Researcher: The target is the anti-adapter protein IraM from Enterobacteriaceae.

Target sequence: MKWKVIDTVACPNTGIVFSAISSFKMLKLIIWYDSNIILPPGATIEPYSSGMKINGLFKPVTLYYVTPFRKHFWKELKQKVHCPENRDTESPWCPSPVQCALKTCPYGKKMKASLH

Starting minibinder sequence: GEELLRELEREARELLERRGEFKSMARFMKAQLRIRRKYLRLARSPEEERRVEERLNELVAEYVAQLWMRDIREGLGDSERVQREIEEEERAAQ

Structure prediction before any mutation:
Amino acid sequence: MKWKVIDTVACPNTGIVFSAISSFKMLKLIIWYDSNIILPPGATIEPYSSGMKINGLFKPVTLYYVTPFRKHFWKELKQKVHCPENRDTESPWCPSPVQCALKTCPYGKKMKASLH
Amino acid sequence: GEELLRELEREARELLERRGEFKSMARFMKAQLRIRRKYLRLARSPEEERRVEERLNELVAEYVAQLWMRDIREGLGDSERVQREIEEEERAAQ
């Protein structure tokens, strides 16, 4: 069964990514997954036991939960889950890498090497 | 009103309890379409129609989420069996 990614929110505090997905306009779910990948809005996904096809390319994705879409939950999630440190950055480096549990930055930032 | 939605909830819950009997998503969707059509015919207003549609969409989403969660849990436990089946199909196609 094929799904379209409608919206995606990554949580820096937990390292969990949430994507709202739909199949036809009447079936809506939220998938909760590991942040080694971030599914962009508009992507087409198809589930498999070991991962999923994303726009026709198979990739391993660790799914934690699949839940029904709830409008109030999604609204609250979007309000509470954002990275405050990436508001205004021309820098390619993350200013707060130690406080972020995400494996992939949705803003494309890199972790700075620590020196003693 | 409330009697219509109460009966819908009972019948839809019965369908969810039988979820293990469905061999495919398509068979479940066909079964739920029968219930959907029944209750949309019984609805007496556009508001009742919207409530019936919304409730059934939520119940279908619950079923699909439960199947996917089962596949996640059992896929970790059944991955060897599934991989063996894939390998057998690939050999048969050669």
């Amino acid at each position: 069964m094929k799904w379209k990614v409608i919206d995606t929110v990554a949580c820096p505090n937990t390292g969990i990514v949430f994507s709202a997905i739909s199949s036809f306009k009447m079936l809506k779910l939220i998938i909760w997954y590991d942040s080694n990948i971030i599914l962009p809005p508009g992507a087409t996904i198809e589930p498999y036991s070991s991962g999923m096809k994303i726009n026709g390319l198979f990739k391993p994705v660790t799914l934690y939960y699949v839940t029904p879409f709830r409008k109030h939950f999604w609204k609250e999630l979007k309000q509470k889950v954002h990275c405050p440190e990436n508001r205004d950055t021309e820098s390619p480096w993350c200013p707060s890498p130690v406080q972020c549990a995400l494996k992939t930055c949705p803003y494309g930032k890199k972790m700075k090497a620590s020196l003693h | 009103g409330e009697e219509l939605l109460r009966e819908l909830e009972r019948e839809a819950r019965e369908l969810l309890e039988r979820r293990g009997e469905f061999k495919s998503m398509a068979r479940f969707m066909k079964a739920q379409l029968r219930i959907r059509r029944k209750y949309l015919r019984l609805a007496r207003s556009p508001e009742e129609e919207r409530r019936v549609e919304e409730r059934l969409n939520e119940l279908v989403a619950e079923y699909v989420a439960q199947l996917w969660m089962r596949d996640i849990r059992e896929g970790l436990g059944d991955s060897e069996r599934v991989q063996r089946e894939i390998e057998e199909e690939e050999r048969a196609a050669q």

Modeller: Every structure and binding effect discussed here is a computational prediction, not a measurement.

Researcher: In the first round, does E to H at binder position 62 improve affinity for the target?

Modeller: Yes, predicted affinity improves greatly, and this variant becomes the incumbent. The glutamate, on helix 3, rests against target P68, which the histidine only grazes. The pose shifts: binder M25 meets target W3, and binder M29 meets target M1 and L27, while binder W68 loses target I31 and L63. The benefit may come from this repositioning or from removing a negative charge, since the histidine itself makes so little contact.

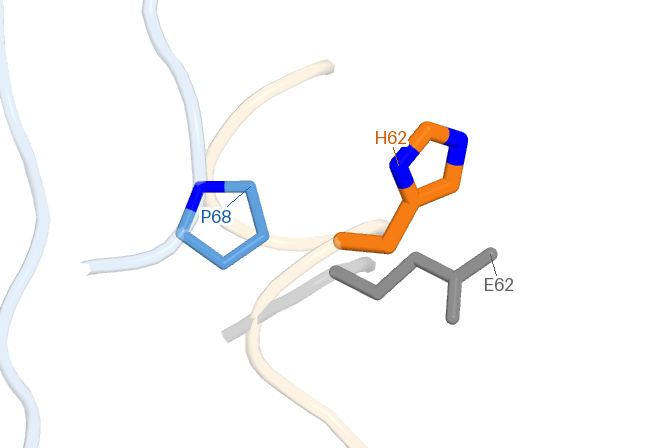
E to H at binder position 62 beside target P68, with the old side chain gray, the new one orange and the target blue. These views use one predicted model apiece and draw its polar contacts as dashes; a bond that most other predictions lack is treated as absent in the text.

Researcher: Tell me whether N to M at position 57 affects binding.

Modeller: It seems to: predicted binding weakens sharply, so the asparagine stays. On helix 3, binder N57 hydrogen-bonds to the backbone of target M26 and lies against L27. With methionine, the binder cannot be placed reliably. One plausible cause is that a methionine side chain cannot supply that hydrogen bond.

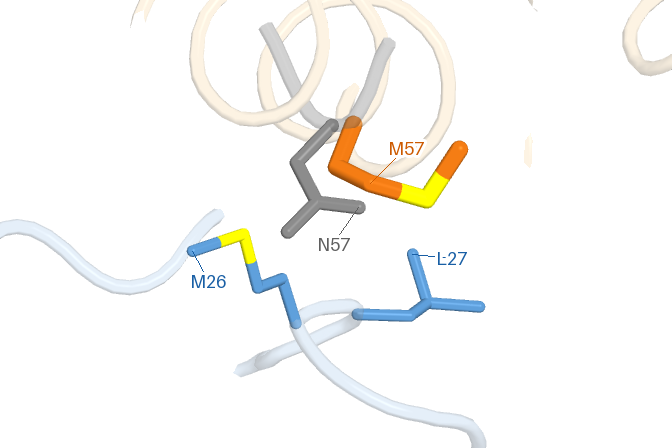
N to M at binder position 57, with target M26 and L27.

Researcher: Is I to Y at position 72 predicted to improve on the incumbent?

Modeller: Yes, it is a predicted improvement, and the incumbent now carries H62 and Y72. The isoleucine, on helix 3, touches target P47, G51 and L63. Tyrosine lies against S50, G51 and L63, keeps the backbone-to-backbone hydrogen bond with S50, and adds hydrogen bonds to the target backbone at V61 and L63. Binder W68 also regains target L63. The ring probably preserves nonpolar contact while its hydroxyl reaches backbone groups that isoleucine cannot use.

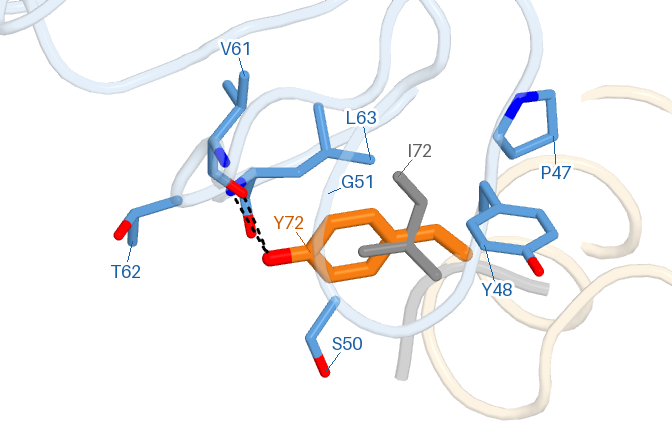
I to Y at binder position 72, with target P47, S50, G51, V61 and L63.

Researcher: Does Q to V at position 32 raise affinity?

Modeller: No, computed affinity is steady, and the edit is not carried forward. The glutamine, on helix 2, has no consistent target contact, and valine only brushes target M26. Binder L56 gains contact with that methionine while binder N57 loses its hydrogen bond to it, so the changes may offset each other.

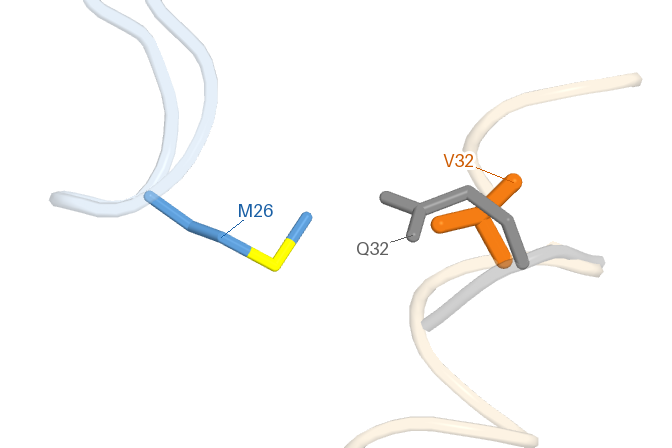
Q to V at binder position 32, near target M26.

Researcher: Does M to H at position 29 change how the binder binds?

Modeller: It appears to: modelled binding is far weaker, and the incumbent stands. Binder M29 reaches from helix 2 to target M1 and L27. The histidine variant has no trustworthy placement, so its contacts are unknown. I infer that those greasy neighbours suit a flexible, nonpolar chain better than a polar ring.

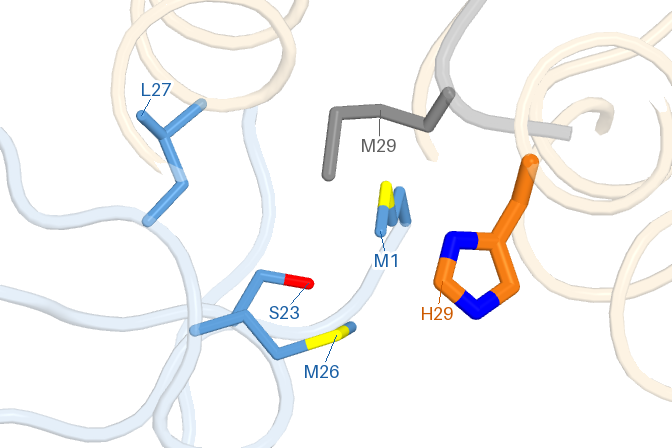
M to H at binder position 29, with the variant laid onto the earlier design's pose beside target M1, S23, M26 and L27.

Researcher: Is A to F at position 65 expected to beat the incumbent?

Modeller: No, it is a large predicted step backward. Binder A65, on helix 3, sits against target V66 and T67. Phenylalanine keeps only V66, while binder M25 loses target P47 and binder M69 loses target Y65. The helix probably runs too close to this target strand to admit a ring without disturbing other contacts.

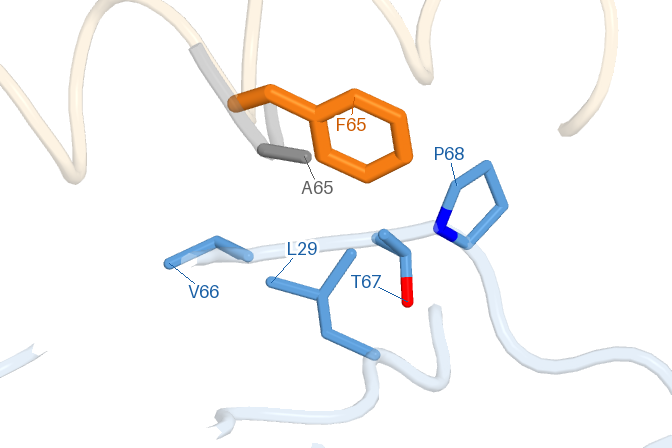
A to F at binder position 65, with target L29, V66, T67 and P68.

Researcher: Does A to V at position 65 improve affinity?

Modeller: No, predicted affinity drops, though less than with phenylalanine. Valine keeps target V66 and T67 and adds P68, but binder M69 again loses target Y65. Even this modest extra bulk may crowd the site, and valine is also less suited to a helix than alanine.

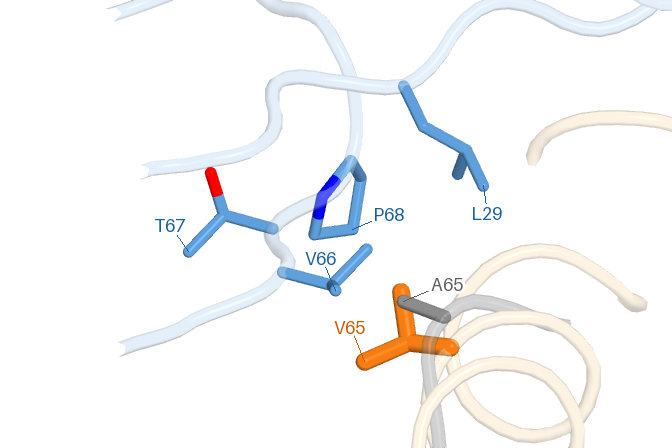
A to V at binder position 65, with target L29, V66, T67 and P68.

Researcher: Tell me whether A to W at position 65 affects binding.

Modeller: It seems to: computed binding weakens greatly, so alanine remains. Tryptophan touches target V66 and P68 but gives up T67. Elsewhere, binder S79 gains a hydrogen bond to the backbone of target M1, which apparently cannot make up for forcing so large a ring into a close approach.

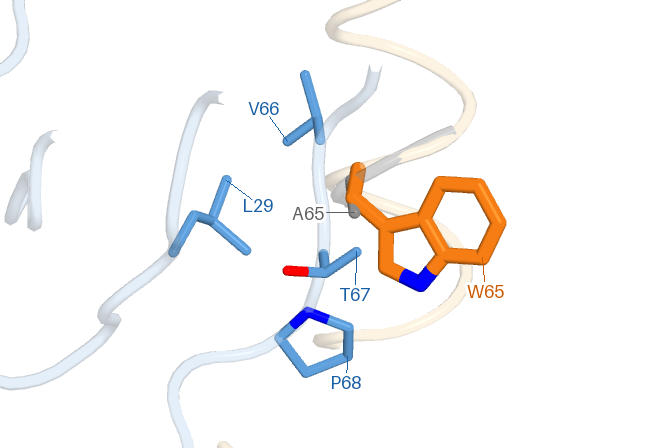
A to W at binder position 65, with target L29, V66, T67 and P68.

Researcher: This round has Y to L at position 72. Is it an improvement on the incumbent?

Modeller: No, the prediction is a step backward. Leucine retains the contacts with target S50, G51 and L63 and the backbone hydrogen bond with S50, but loses the bonds to the V61 and L63 backbone. Although binder A26 gains target M1, the comparison suggests that the tyrosine's hydroxyl supplies something nonpolar contact cannot replace.

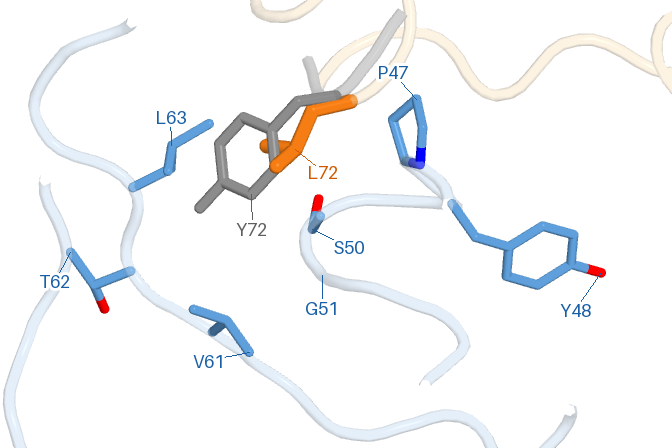
Y to L at binder position 72, with target S50, G51, V61 and L63.

Researcher: Does N to R at position 57 increase affinity?

Modeller: No, predicted affinity falls steeply. Arginine only skims target M26 and L27, without the asparagine's hydrogen bond. Binder M25 loses target W3 and P47, and binder M29 loses target M1. A salt bridge from binder E58 to target R70 and a contact from binder Y72 to target T62 do not compensate. Together with the methionine result, this suggests that the site wants a short polar side chain that meets the target backbone.

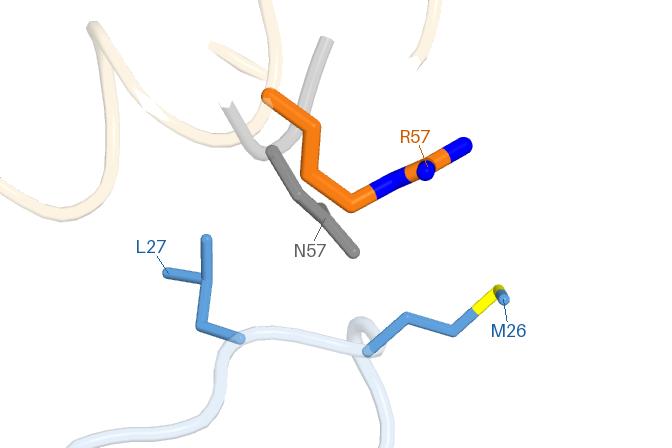
N to R at binder position 57, with target M26 and L27.

Researcher: Does V to F at position 64 have an effect on binding?

Modeller: It appears to: modelled binding is much weaker. The valine, on helix 3, nestles against target W3 and L27. Phenylalanine keeps both and reaches target M1, but binder M25 loses target W3 and P47, and binder M29 loses target M1. The ring may be displacing the helix 2 methionines from the patch they share with it.

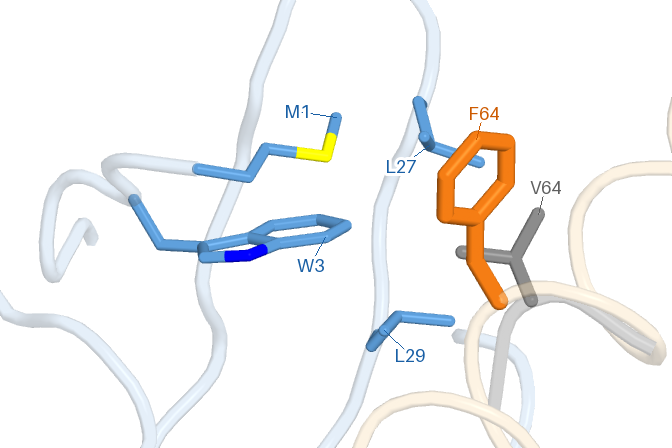
V to F at binder position 64, with target M1, W3, L27 and L29.

Researcher: Is M to P at position 25 predicted to do better than the incumbent?

Modeller: No, it is predicted to do worse. Binder M25, on helix 2, touches target M1, W3 and P47, whereas proline makes no lasting contact. Binder L40 gains target M26, and binder S79 bonds to the backbone of target M1. The cost probably reflects both the vacated patch and proline's tendency to disturb helices.

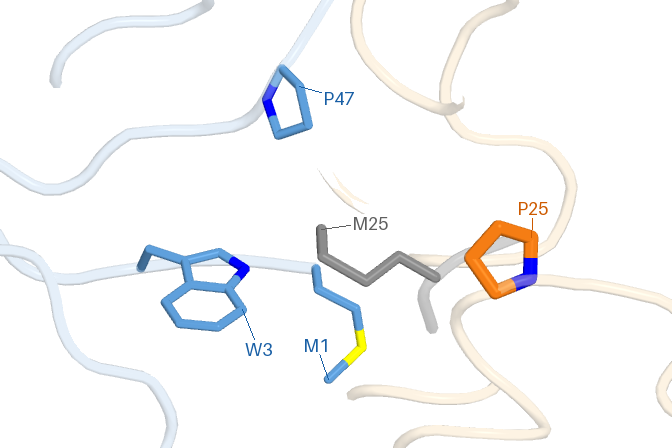
M to P at binder position 25, with target M1, W3 and P47.

Researcher: Does M to V at position 25 improve affinity?

Modeller: No, expected affinity is about the same, and the incumbent keeps methionine. Valine makes only light contact with target W3 and P47, and binder M69 loses target Y65. However, binder M29 picks up target W3, and binder S79 hydrogen-bonds to the backbone of target M1. A smaller nonpolar residue seems tolerable, perhaps because other residues compensate.

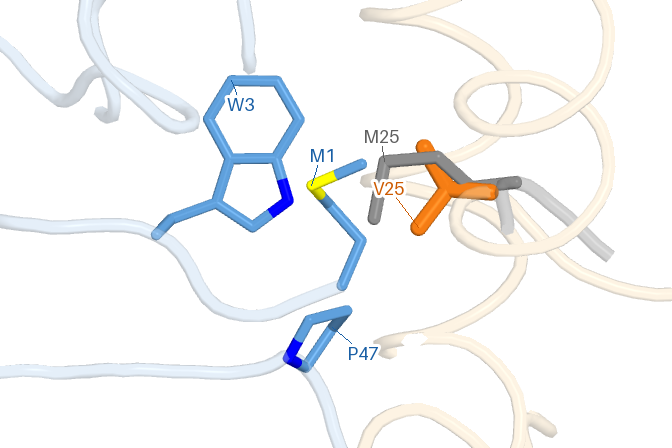
M to V at binder position 25, with target M1, W3 and P47.

Researcher: Tell me whether H to E at position 62 affects binding.

Modeller: It seems to: predicted binding weakens sharply, so histidine stays. Restoring glutamate brings back closer contact with target P68, and binder N57 gains side contact with target M26. Yet binder V64, W68 and D71 lose target L27, M52 and P47, respectively. As in the first round, this position appears to influence how the wider interface settles, though its own contacts do not explain why.

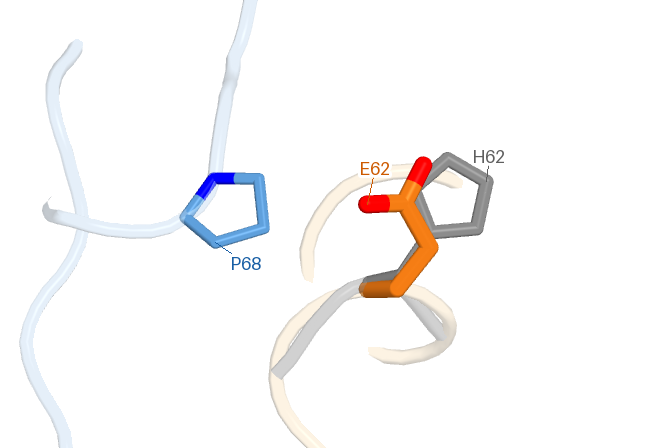
H to E at binder position 62, beside target P68.

Researcher: Is L to P at position 33 an improvement on the incumbent?

Modeller: No, it is a large computed step backward. The leucine only grazes target M26, and proline has no consistent contact. Binder M29 gains target K25, but binder M25 loses target W3 and P47, and binder N57 loses its hydrogen bond to target M26. Proline lacks the backbone hydrogen a helix needs, so it probably distorts helix 2 and moves other residues out of place.

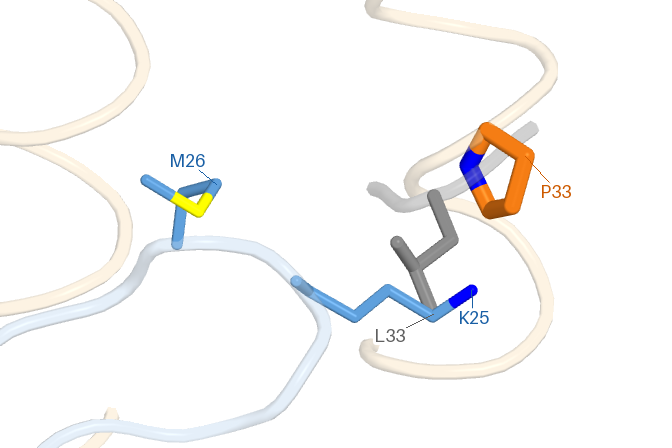
L to P at binder position 33, with target K25 and M26.

Researcher: Does E to R at position 53 raise affinity?

Modeller: No, predicted affinity drops greatly. The glutamate, on helix 3, just brushes target M26, and arginine holds no stable contact. So small a change in contacts does not explain the result. Reversing the charge might matter near target K25, but that is conjecture.

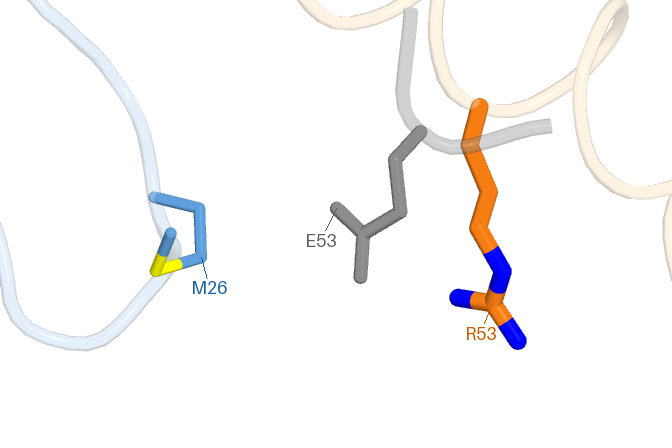
E to R at binder position 53, near target M26.

Researcher: Does A to L at position 65 alter binding?

Modeller: It appears to: modelled binding is far weaker. Leucine keeps target V66 and T67 and adds P68, as valine does, so the contacts alone do not account for the larger loss. Valine, leucine, phenylalanine and tryptophan all trail alanine, which points to limited room.

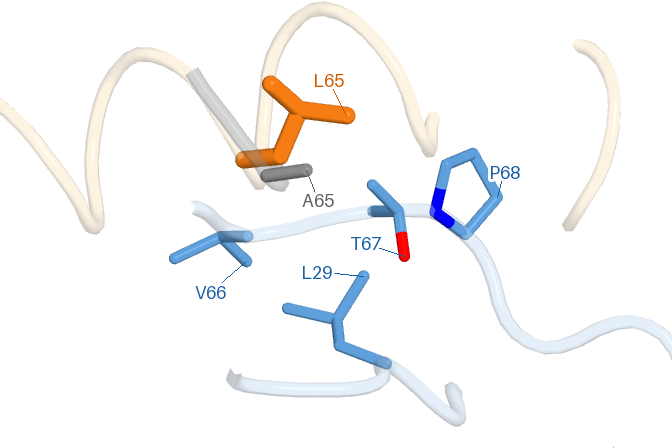
A to L at binder position 65, with target L29, V66, T67 and P68.

Researcher: Is W to L at position 68 expected to improve on the incumbent?

Modeller: No, it is a predicted step backward. From helix 3, the tryptophan spans target W3, I21, L29, I31, I45, P47, M52, L63 and V66. Leucine reaches only W3, P47 and V66, and binder D71 loses target P47. Leucine is suitably nonpolar but probably too small to fill this broad hydrophobic site.

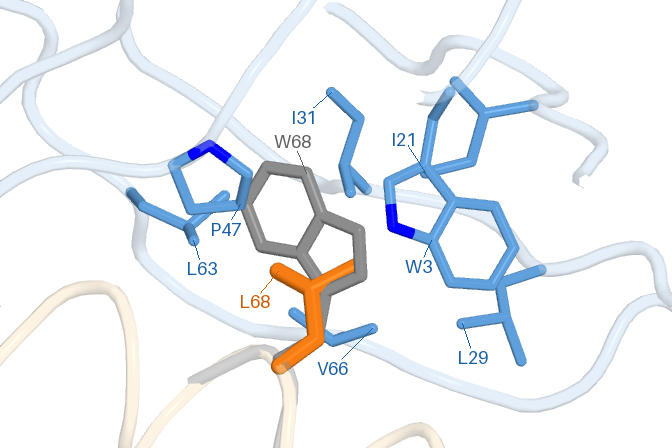
W to L at binder position 68, with target W3, I21, L29, I31, P47, L63 and V66.

Researcher: Does M to D at position 25 improve affinity?

Modeller: No, computed affinity falls steeply. Aspartate keeps target M1 but loses W3 and P47, and binder N57 and V64 both lose target L27, although binder E58 gains a salt bridge with target R70. Since valine is tolerated here, the likelier problem is placing a charge against a nonpolar patch, more than shortening the side chain.

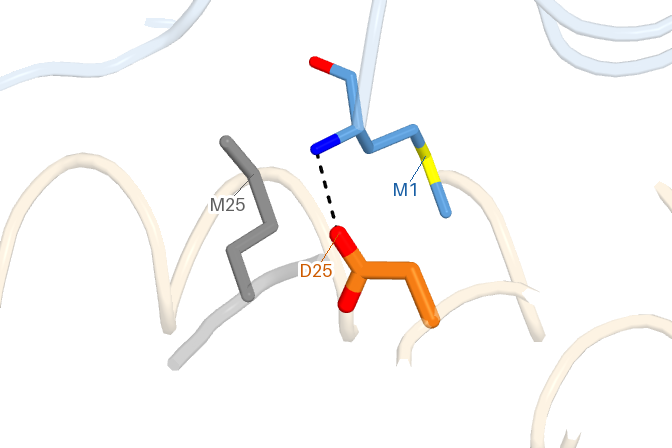
M to D at binder position 25, with the old binder laid onto the new pose beside target M1.

Researcher: Which design is best overall?

Modeller: The incumbent with E to H at position 62 and I to Y at position 72. It is predicted to bind far better than the start, and its interface is modelled with confidence.

Final sequence: GEELLRELEREARELLERRGEFKSMARFMKAQLRIRRKYLRLARSPEEERRVEERLNELVAHYVAQLWMRDYREGLGDSERVQREIEEEERAAQ

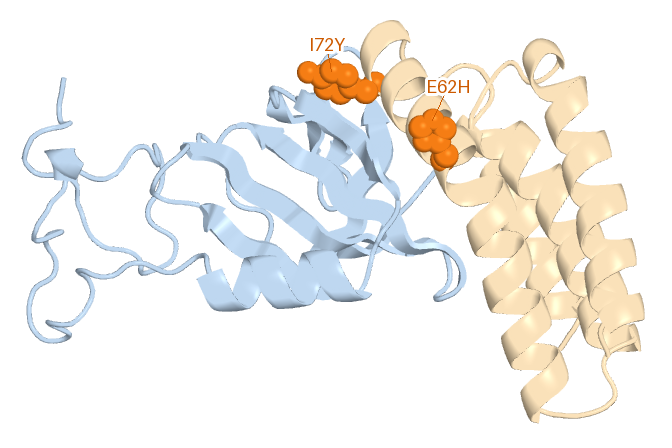
The whole final complex, with the target pale blue, the binder pale orange and the changed side chains, H62 and Y72, as orange spheres.

Researcher: What does this target want from a binder?

Modeller: The predictions favor a largely nonpolar face on helix 3, laid against the target's strands. At its centre, binder W68 supplies a large aromatic ring, while V64 and especially A65 do best kept small. Binder V60, A61 and M69 extend that face, though no edit probes them. From helix 2, flexible M29 and a nonpolar residue at position 25, methionine or valine, cover the region around target M1, W3, L27 and P47.

They also favor side chains that hydrogen-bond to the target backbone at either end of that face: binder N57 to target M26, and binder Y72 to target V61 and L63. Histidine is strongly preferred to glutamate at binder position 62, and glutamate to arginine at 53, despite little direct contact.

On the binder, the predictions argue against added bulk at 64 or 65, a smaller residue at 68, charge at 25, a polar ring at 29, proline in helix 2, and giving up the side-chain hydrogen bonds at 57 or 72.